A tyrosine on a loop, with other aromatic and acidic residues nearby, marks the site considered here on a CENP-V/GFA domain-containing protein from Hyphomicrobiales. The binder is a nanobody. Every structure and outcome below is computed, and none has been measured.

Target sequence: MVREVHGSCHCGAVKITVTRPPADVTECHCTICRRYAGLWAYYPVKDVSLTGPTEVYIWGRKYLEYHRCSNCGCVMAWLPRGEYPECGVNVRMLDFDINSVKLIVEEDASV

Starting nanobody: DVQLVESGGGLVQPGGSLRLSCAASESISKFNRMAWYRQGPGEQRELVAVINLSGRTIYADSVKGRFTISRDNAKNMVYLLMSNLRPEDTAVYYCNRAFKEPWGQGTQVTVSS

The two are predicted to dock like this:
Amino acid sequence: MVREVHGSCHCGAVKITVTRPPADVTECHCTICRRYAGLWAYYPVKDVSLTGPTEVYIWGRKYLEYHRCSNCGCVMAWLPRGEYPECGVNVRMLDFDINSVKLIVEEDASV
Amino acid sequence: DVQLVESGGGLVQPGGSLRLSCAASESISKFNRMAWYRQGPGEQRELVAVINLSGRTIYADSVKGRFTISRDNAKNMVYLLMSNLRPEDTAVYYCNRAFKEPWGQGTQVTVSS
Repeated sequence: MVREVHGSCHCGAVKITVTRPPADVTECHCTICRRYAGLWAYYPVKDVSLTGPTEVYIWGRKYLEYHRCSNCGCVMAWLPRGEYPECGVNVRMLDFDINSVKLIVEEDASV
Repeated sequence: DVQLVESGGGLVQPGGSLRLSCAASESISKFNRMAWYRQGPGEQRELVAVINLSGRTIYADSVKGRFTISRDNAKNMVYLLMSNLRPEDTAVYYCNRAFKEPWGQGTQVTVSS
């Protein structure tokens, strides 16, 4: 039985749910992610529910939308634009012990 | 920019096998997710397989059990072993680091009798 994991931004206005716990956590060092300090788990888009008022940041080649709470600013997830089937969830926003799984450091600074 | 060069494509009969190779211009040990994509005639580019630094893999349903992705970080190589090939596998195959520009030119795989 696969257990959902729930989360939210700090103020609670934006909720996020994933269909299963993260298997690992990625620390991305691209120029956007090093500023957001996000820790990512990757899921098929269909396996992630993001609800509540968000604002979006789009940069560069405009492949991704970074969604943040419109009230408190917490960066919740990035969602792909177009046909790419996966998204990244900021595990810091989930009710999940980040230290329970492996941390993968990605050294690629490219956006 | 990282440059990725795909090779190993060709003409093969149904049921045959091919091994695709992807040579990187930089160490791939710094890229978490490496992937193969393919694009058939008149189609959009689709994900075929992904491998991350811990060795975890994901496959498209259409290739599960037939294709194997692997990476050799010491040689800066990513591979796709394709077996039991079908005409539907005919496409240009691309190696990429999680759907980022630039794309290589790809390698053509044609499955035909």

That tyrosine is the target's Y84. Numbering runs sequentially along each chain, rather than by an antibody scheme. All changes are in the nanobody, and each variant is built on and compared with the baseline, the best design so far. The first baseline is the starting sequence, which cannot be placed reliably on the target.

## Variant 1

Problem: F99M replaces an aromatic ring in CDR3 with a flexible, nonpolar chain. No contacts can be assigned to F99. What happens?

Solution: Predicted binding is essentially unchanged, and the baseline stays. The pose remains uncertain, so this says little about what position 99 prefers.

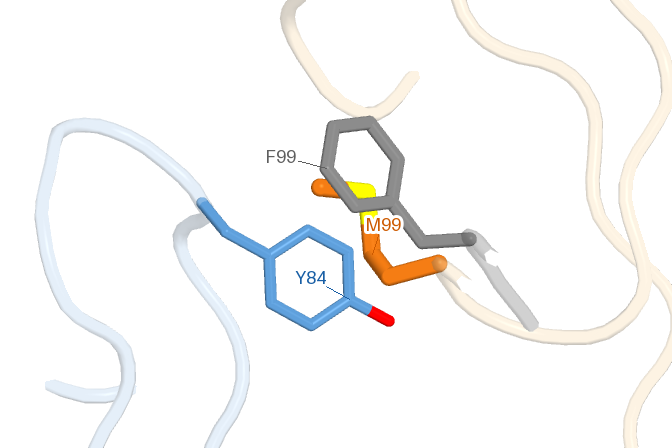
F99M near target Y84, with the old side chain gray, the new one orange and target residues blue. Throughout, dashed lines are the polar contacts of just the one model drawn; the text follows the consensus of the predictions, so the two can differ.

## Variant 2

Problem: R56S removes a positive charge from CDR2, where R56 has no established partner. Does affinity respond?

Solution: The calculation rates the two about equally, so R56 stays. Neither design has a reliable pose to interpret.

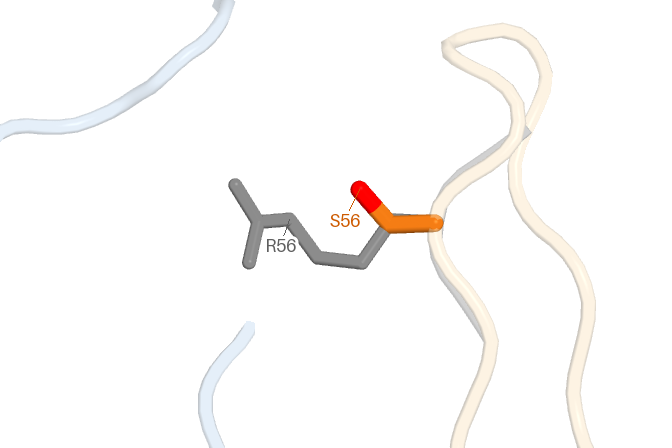
R56S, with the old binder laid onto the new pose and no target residue close enough to draw.

## Variant 3

Problem: R33Q in CDR1, S54T in CDR2 and R97L in CDR3 remove two charges and add a methyl group, all at positions with unknown contacts. How does the combination fare?

Solution: Predicted binding is reduced, and the set is dropped. With the pose still unresolved, no single change can be blamed.

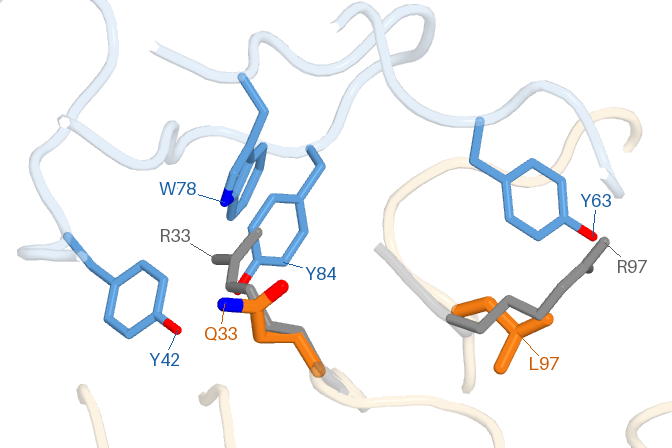
R33Q and R97L with target Y42, Y63, W78 and Y84, the old binder laid onto the new pose.

## Variant 4

Problem: N32R and R33Q shift a positive charge one place along CDR1. Neither original residue has a known contact. What follows?

Solution: The pair is disfavored by the calculation and discarded. No dependable pose emerges to explain why.

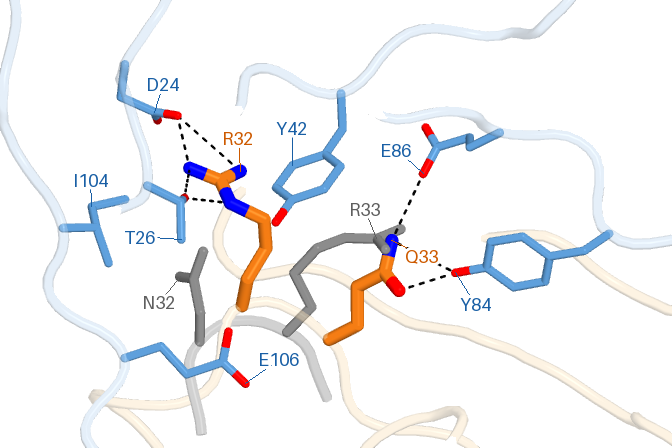
N32R and R33Q with target D24, T26, Y42, Y84, E86, I104 and E106.

## Variant 5

Problem: R33D reverses the charge at a CDR1 position whose partners are still undefined. Which way does affinity move?

Solution: Predicted affinity decreases, so R33 stays. An added negative charge may suit this acidic site poorly, but the pose is too uncertain to confirm that.

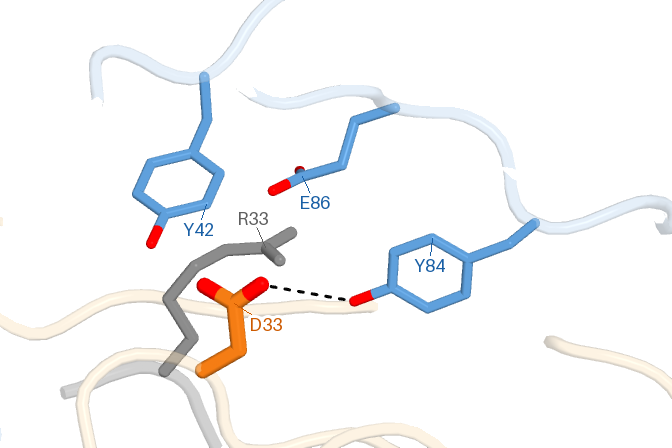
R33D with target Y42, Y84 and E86.

## Variant 6

Problem: A98I enlarges a small CDR3 side chain that has no assignable contacts. What does the bulk do?

Solution: Predicted binding is improved, and this becomes the baseline. The nanobody now takes a defined pose, with I98 against target Y84. The branched hydrocarbon probably covers ring surface that alanine cannot reach.

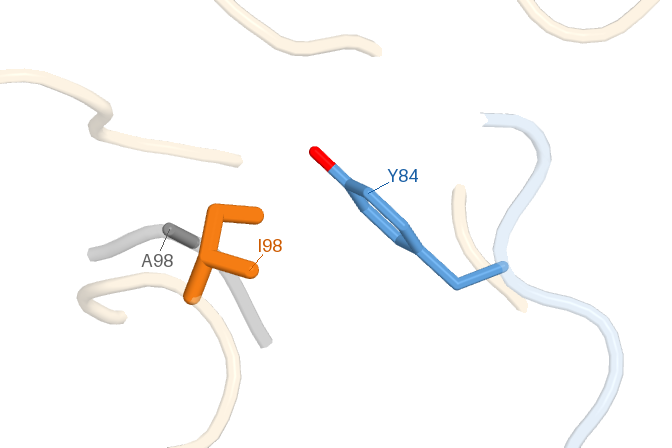
A98I beside target Y84.

## Variant 7

Problem: R33Q in CDR1 comes with N52S in CDR2. R33 rests against target Y42 and W78 and hydrogen-bonds to Y84, while N52 grazes target D24. What is the net effect?

Solution: The pair is expected to enhance affinity and is carried forward. Q33 only brushes target Y42, Y84 and E86, and S52 has no steady partner. Elsewhere, binder V50 meets target Y84 and binder I58 meets P85, while binder N32 leaves I104. The gain may come from this reseating, but neither change is isolated.

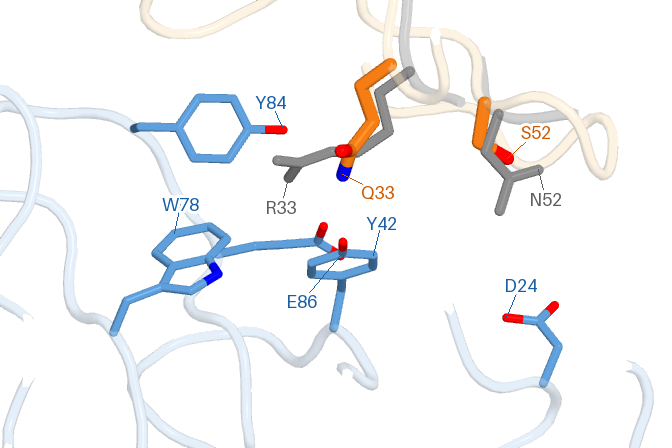
R33Q and N52S with target D24, Y42, W78, Y84 and E86.

## Variant 8

Problem: F31Y, R56Y and F99E alter all three CDRs. F31 contacts target D108, R56 forms a salt bridge with target E86, and F99 nestles among target Y63, L64, W78 and Y84. How does the variant compare?

Solution: Predicted affinity decreases sharply, and the baseline stands. The pose is no longer reliable. Putting a carboxylate among nonpolar groups at position 99 is a plausible cause, though the other changes may contribute.

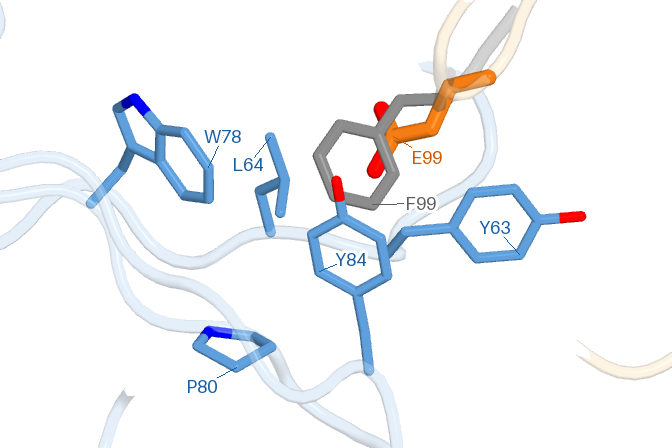
F99E with target Y63, L64, W78, P80 and Y84.

## Variant 9

Problem: Q33R in CDR1 joins S54T in CDR2 and K100Y in CDR3. Q33 skims target Y42, Y84 and E86, and S54 skims D24 and I104. K100 hydrogen-bonds to target S110, including its backbone, and lies against V111. What results?

Solution: The set is favored by the calculation, and all three changes enter the baseline. R33 lies against target Y42 and forms a salt bridge with E86. T54 keeps the light contacts of serine, and Y100 grazes target Y63 and S110. Binder E101 gains target Y63, while binder F31 and R97 lose D108 and binder V50 eases off Y84. The new salt bridge may help, but its share cannot be separated.

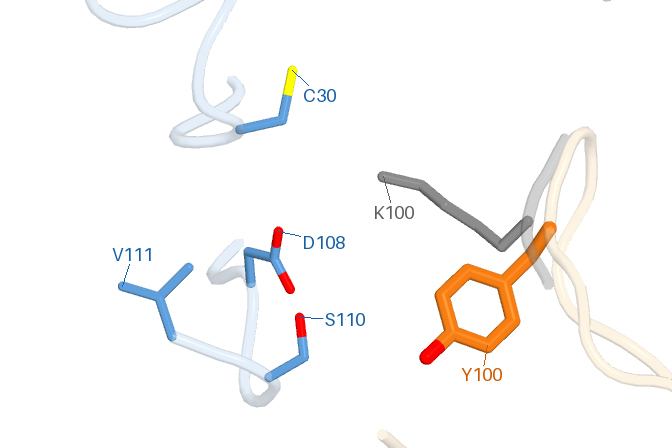
K100Y with target C30, D108, S110 and V111.

## Variant 10

Problem: Y100Q swaps a CDR3 ring for an amide. Y100 has only faint contact with target Y63 and S110. Does its identity matter?

Solution: Predicted binding is reduced, so Y100 stays. Q100 brushes the same residues plus V111. Binder F31, N32 and T54 gain contact with target D108, E106 and I104, respectively, but binder E101 loses Y63. Tyrosine may help indirectly by positioning its neighbor.

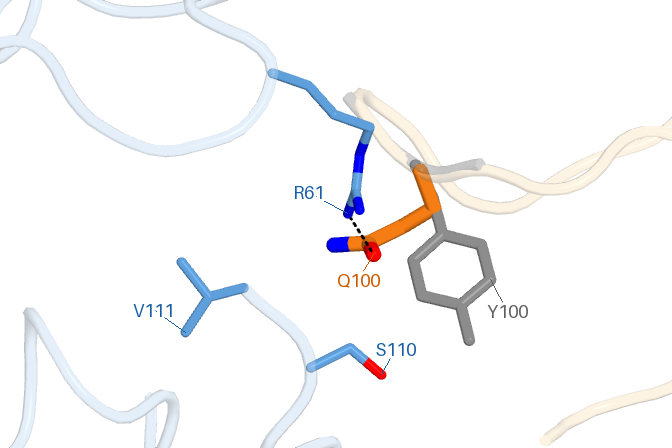
Y100Q with target R61, S110 and V111.

## Variant 11

Problem: F99Y adds a hydroxyl to the CDR3 ring surrounded by target Y63, L64, W78, P80 and Y84. What does one oxygen do?

Solution: It is expected to reduce affinity greatly, and F99 is retained. Y99 keeps these neighbors except P80. Binder I58 loses target P85, while binder T54 gains a hydrogen bond to D24 and binder R56 reaches A23. The pocket probably accommodates a polar tip poorly, shifting the nanobody.

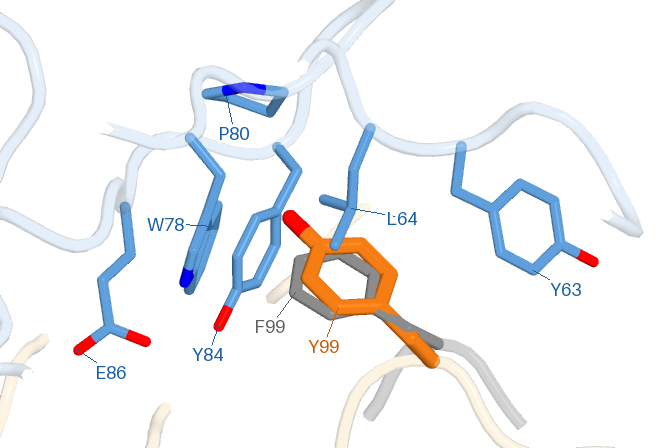
F99Y with target Y63, L64, W78, P80, Y84 and E86.

## Variant 12

Problem: F31I trades a CDR1 ring, currently against target A109, for a branched chain. How is binding affected?

Solution: Predicted affinity decreases, and the change is dropped. I31 only grazes target E106, although binder R97 picks up A109. Isoleucine may lack the ring's reach toward the target's terminal loop.

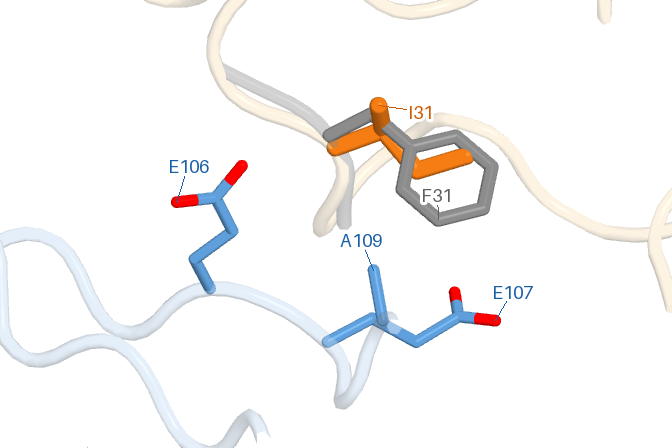
F31I with target E106, E107 and A109.

## Variant 13

Problem: R56D reverses a CDR2 charge. In this baseline, R56 makes only glancing contact with target Y42. What is the outcome?

Solution: Predicted binding is improved, and D56 joins the baseline. It has no steady target partner, so the contacts do not explain the gain.

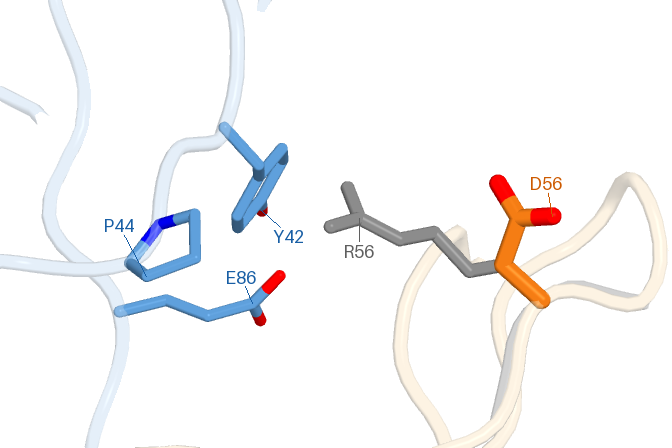
R56D with target Y42, P44 and E86.

## Variant 14

Problem: F31Y, I98Y and F99Y put tyrosines into CDR1 and CDR3. F31 brushes target E106 and E107, I98 leans on Y84, and F99 sits among Y63, L64, W78 and Y84. How do the tyrosines fare?

Solution: They are strongly disfavored by the calculation and discarded. The defined pose disappears. F99Y was costly alone and may suffice to explain this, leaving the other changes unjudged.

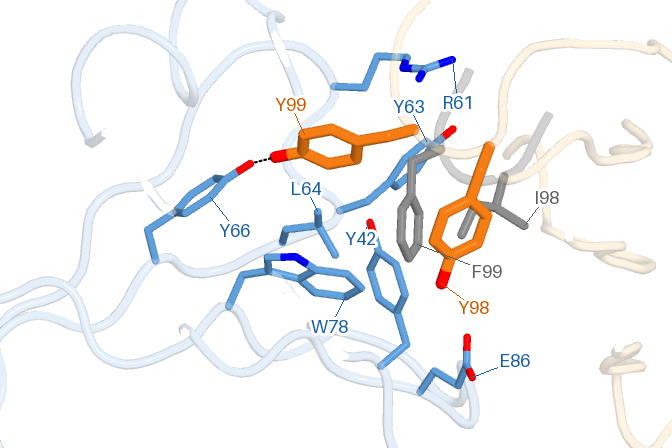
F99Y and I98Y with target Y42, R61, Y63, L64, Y66, W78 and E86.

## Variant 15

Problem: V50Y puts a large ring in CDR2, where valine lightly touches target Y84. What follows?

Solution: Predicted affinity falls steeply, so V50 stays. The variant cannot be placed reliably. There is probably too little room for another ring beside the target's Y84 loop.

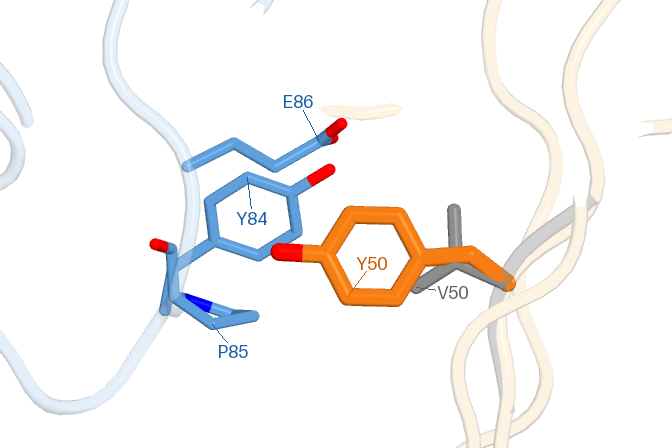
V50Y with target Y84, P85 and E86, the variant laid onto the earlier design's pose.

## Variant 16

Problem: F99D puts a short acid in place of the CDR3 ring that contacts target Y63, L64, W78 and Y84. What happens?

Solution: Predicted binding is greatly reduced, and the baseline holds. No dependable pose remains. Aspartate likely gives up the ring's packing and brings a charge that is costly to bury.

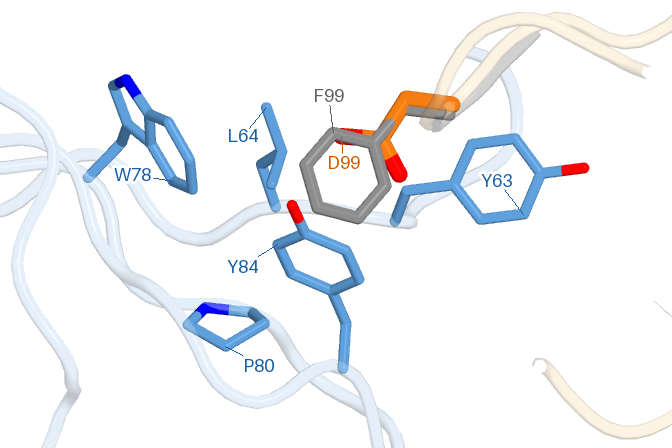
F99D with target Y63, L64, W78, P80 and Y84, the variant laid onto the earlier design's pose.

## Variant 17

Problem: N32P makes CDR1 more rigid. N32 hydrogen-bonds to target T26 and has a backbone hydrogen bond with target E106. What is the effect?

Solution: The change is expected to reduce affinity severely and is dropped. The pose becomes uncertain. Proline has neither a polar side chain nor a backbone NH, so it probably disrupts these bonds and may distort the loop.

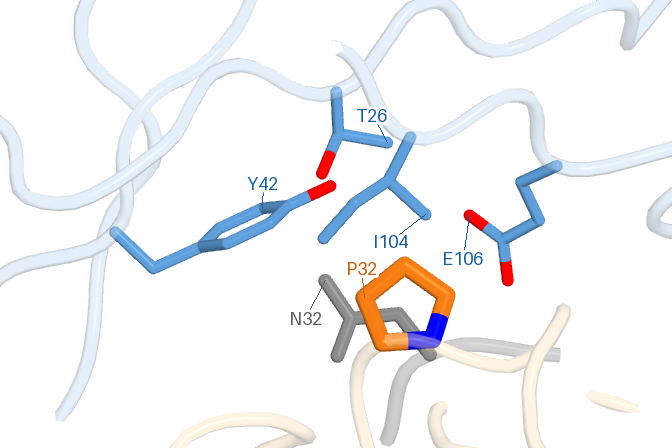
N32P with target T26, Y42, I104 and E106.

## Variant 18

Problem: R33K keeps the positive charge in CDR1. R33 rests on target Y42 and pairs with E86. Are the two bases interchangeable?

Solution: Predicted affinity decreases sharply, so R33 stays. K33 retains both interactions and binder F31 gains target D108, but binder D56 now lies near the like-charged target D24. That repulsion, or the loss of arginine's flat guanidinium group, may contribute. Charge alone cannot be the explanation, especially as glutamine served in an earlier baseline.

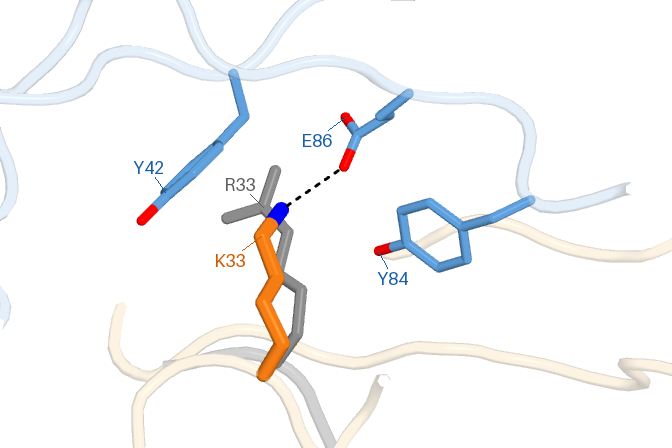
R33K with target Y42, Y84 and E86.

## What the target wants

The best design is variant 13, carrying N52S, S54T, R56D, A98I and K100Y. Its predicted binding is far better than that of the start, and its modelled interface is moderately confident.

Final nanobody: DVQLVESGGGLVQPGGSLRLSCAASESISKFNRMAWYRQGPGEQRELVAVISLTGDTIYADSVKGRFTISRDNAKNMVYLLMSNLRPEDTAVYYCNRIFYEPWGQGTQVTVSS

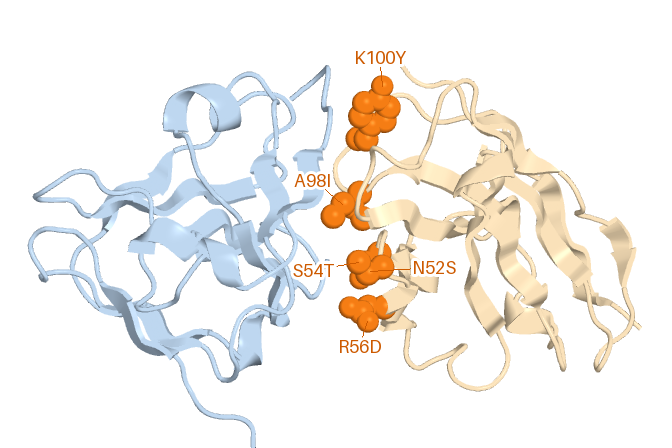
The final complex, with the target pale blue, the binder pale orange and side chains that differ from the start as orange spheres.

The predictions favor a nonpolar center: binder I98 against target Y84, and binder F99 among target Y63, L64, W78 and Y84. Binder L47, from the framework, and I58 extend this packing along the target's Y84–E86 loop, while binder L53 covers target I104.

Polar contacts surround that center. Arginine is preferred to lysine at binder position 33, against target Y42 and E86, and binder N32 hydrogen-bonds to target T26 and E106. Binder R97 pairs with target D108, binder E101 engages R61 and Y63, and binder K30 lies against E107, though none of these last three was tested alone.

The calculation also prefers F31 to isoleucine, Y100 to glutamine and D56 to arginine in the binder, despite their sparse direct contacts. It argues against a hydroxyl or acid at position 99, a bulky ring at 50 and proline at 32.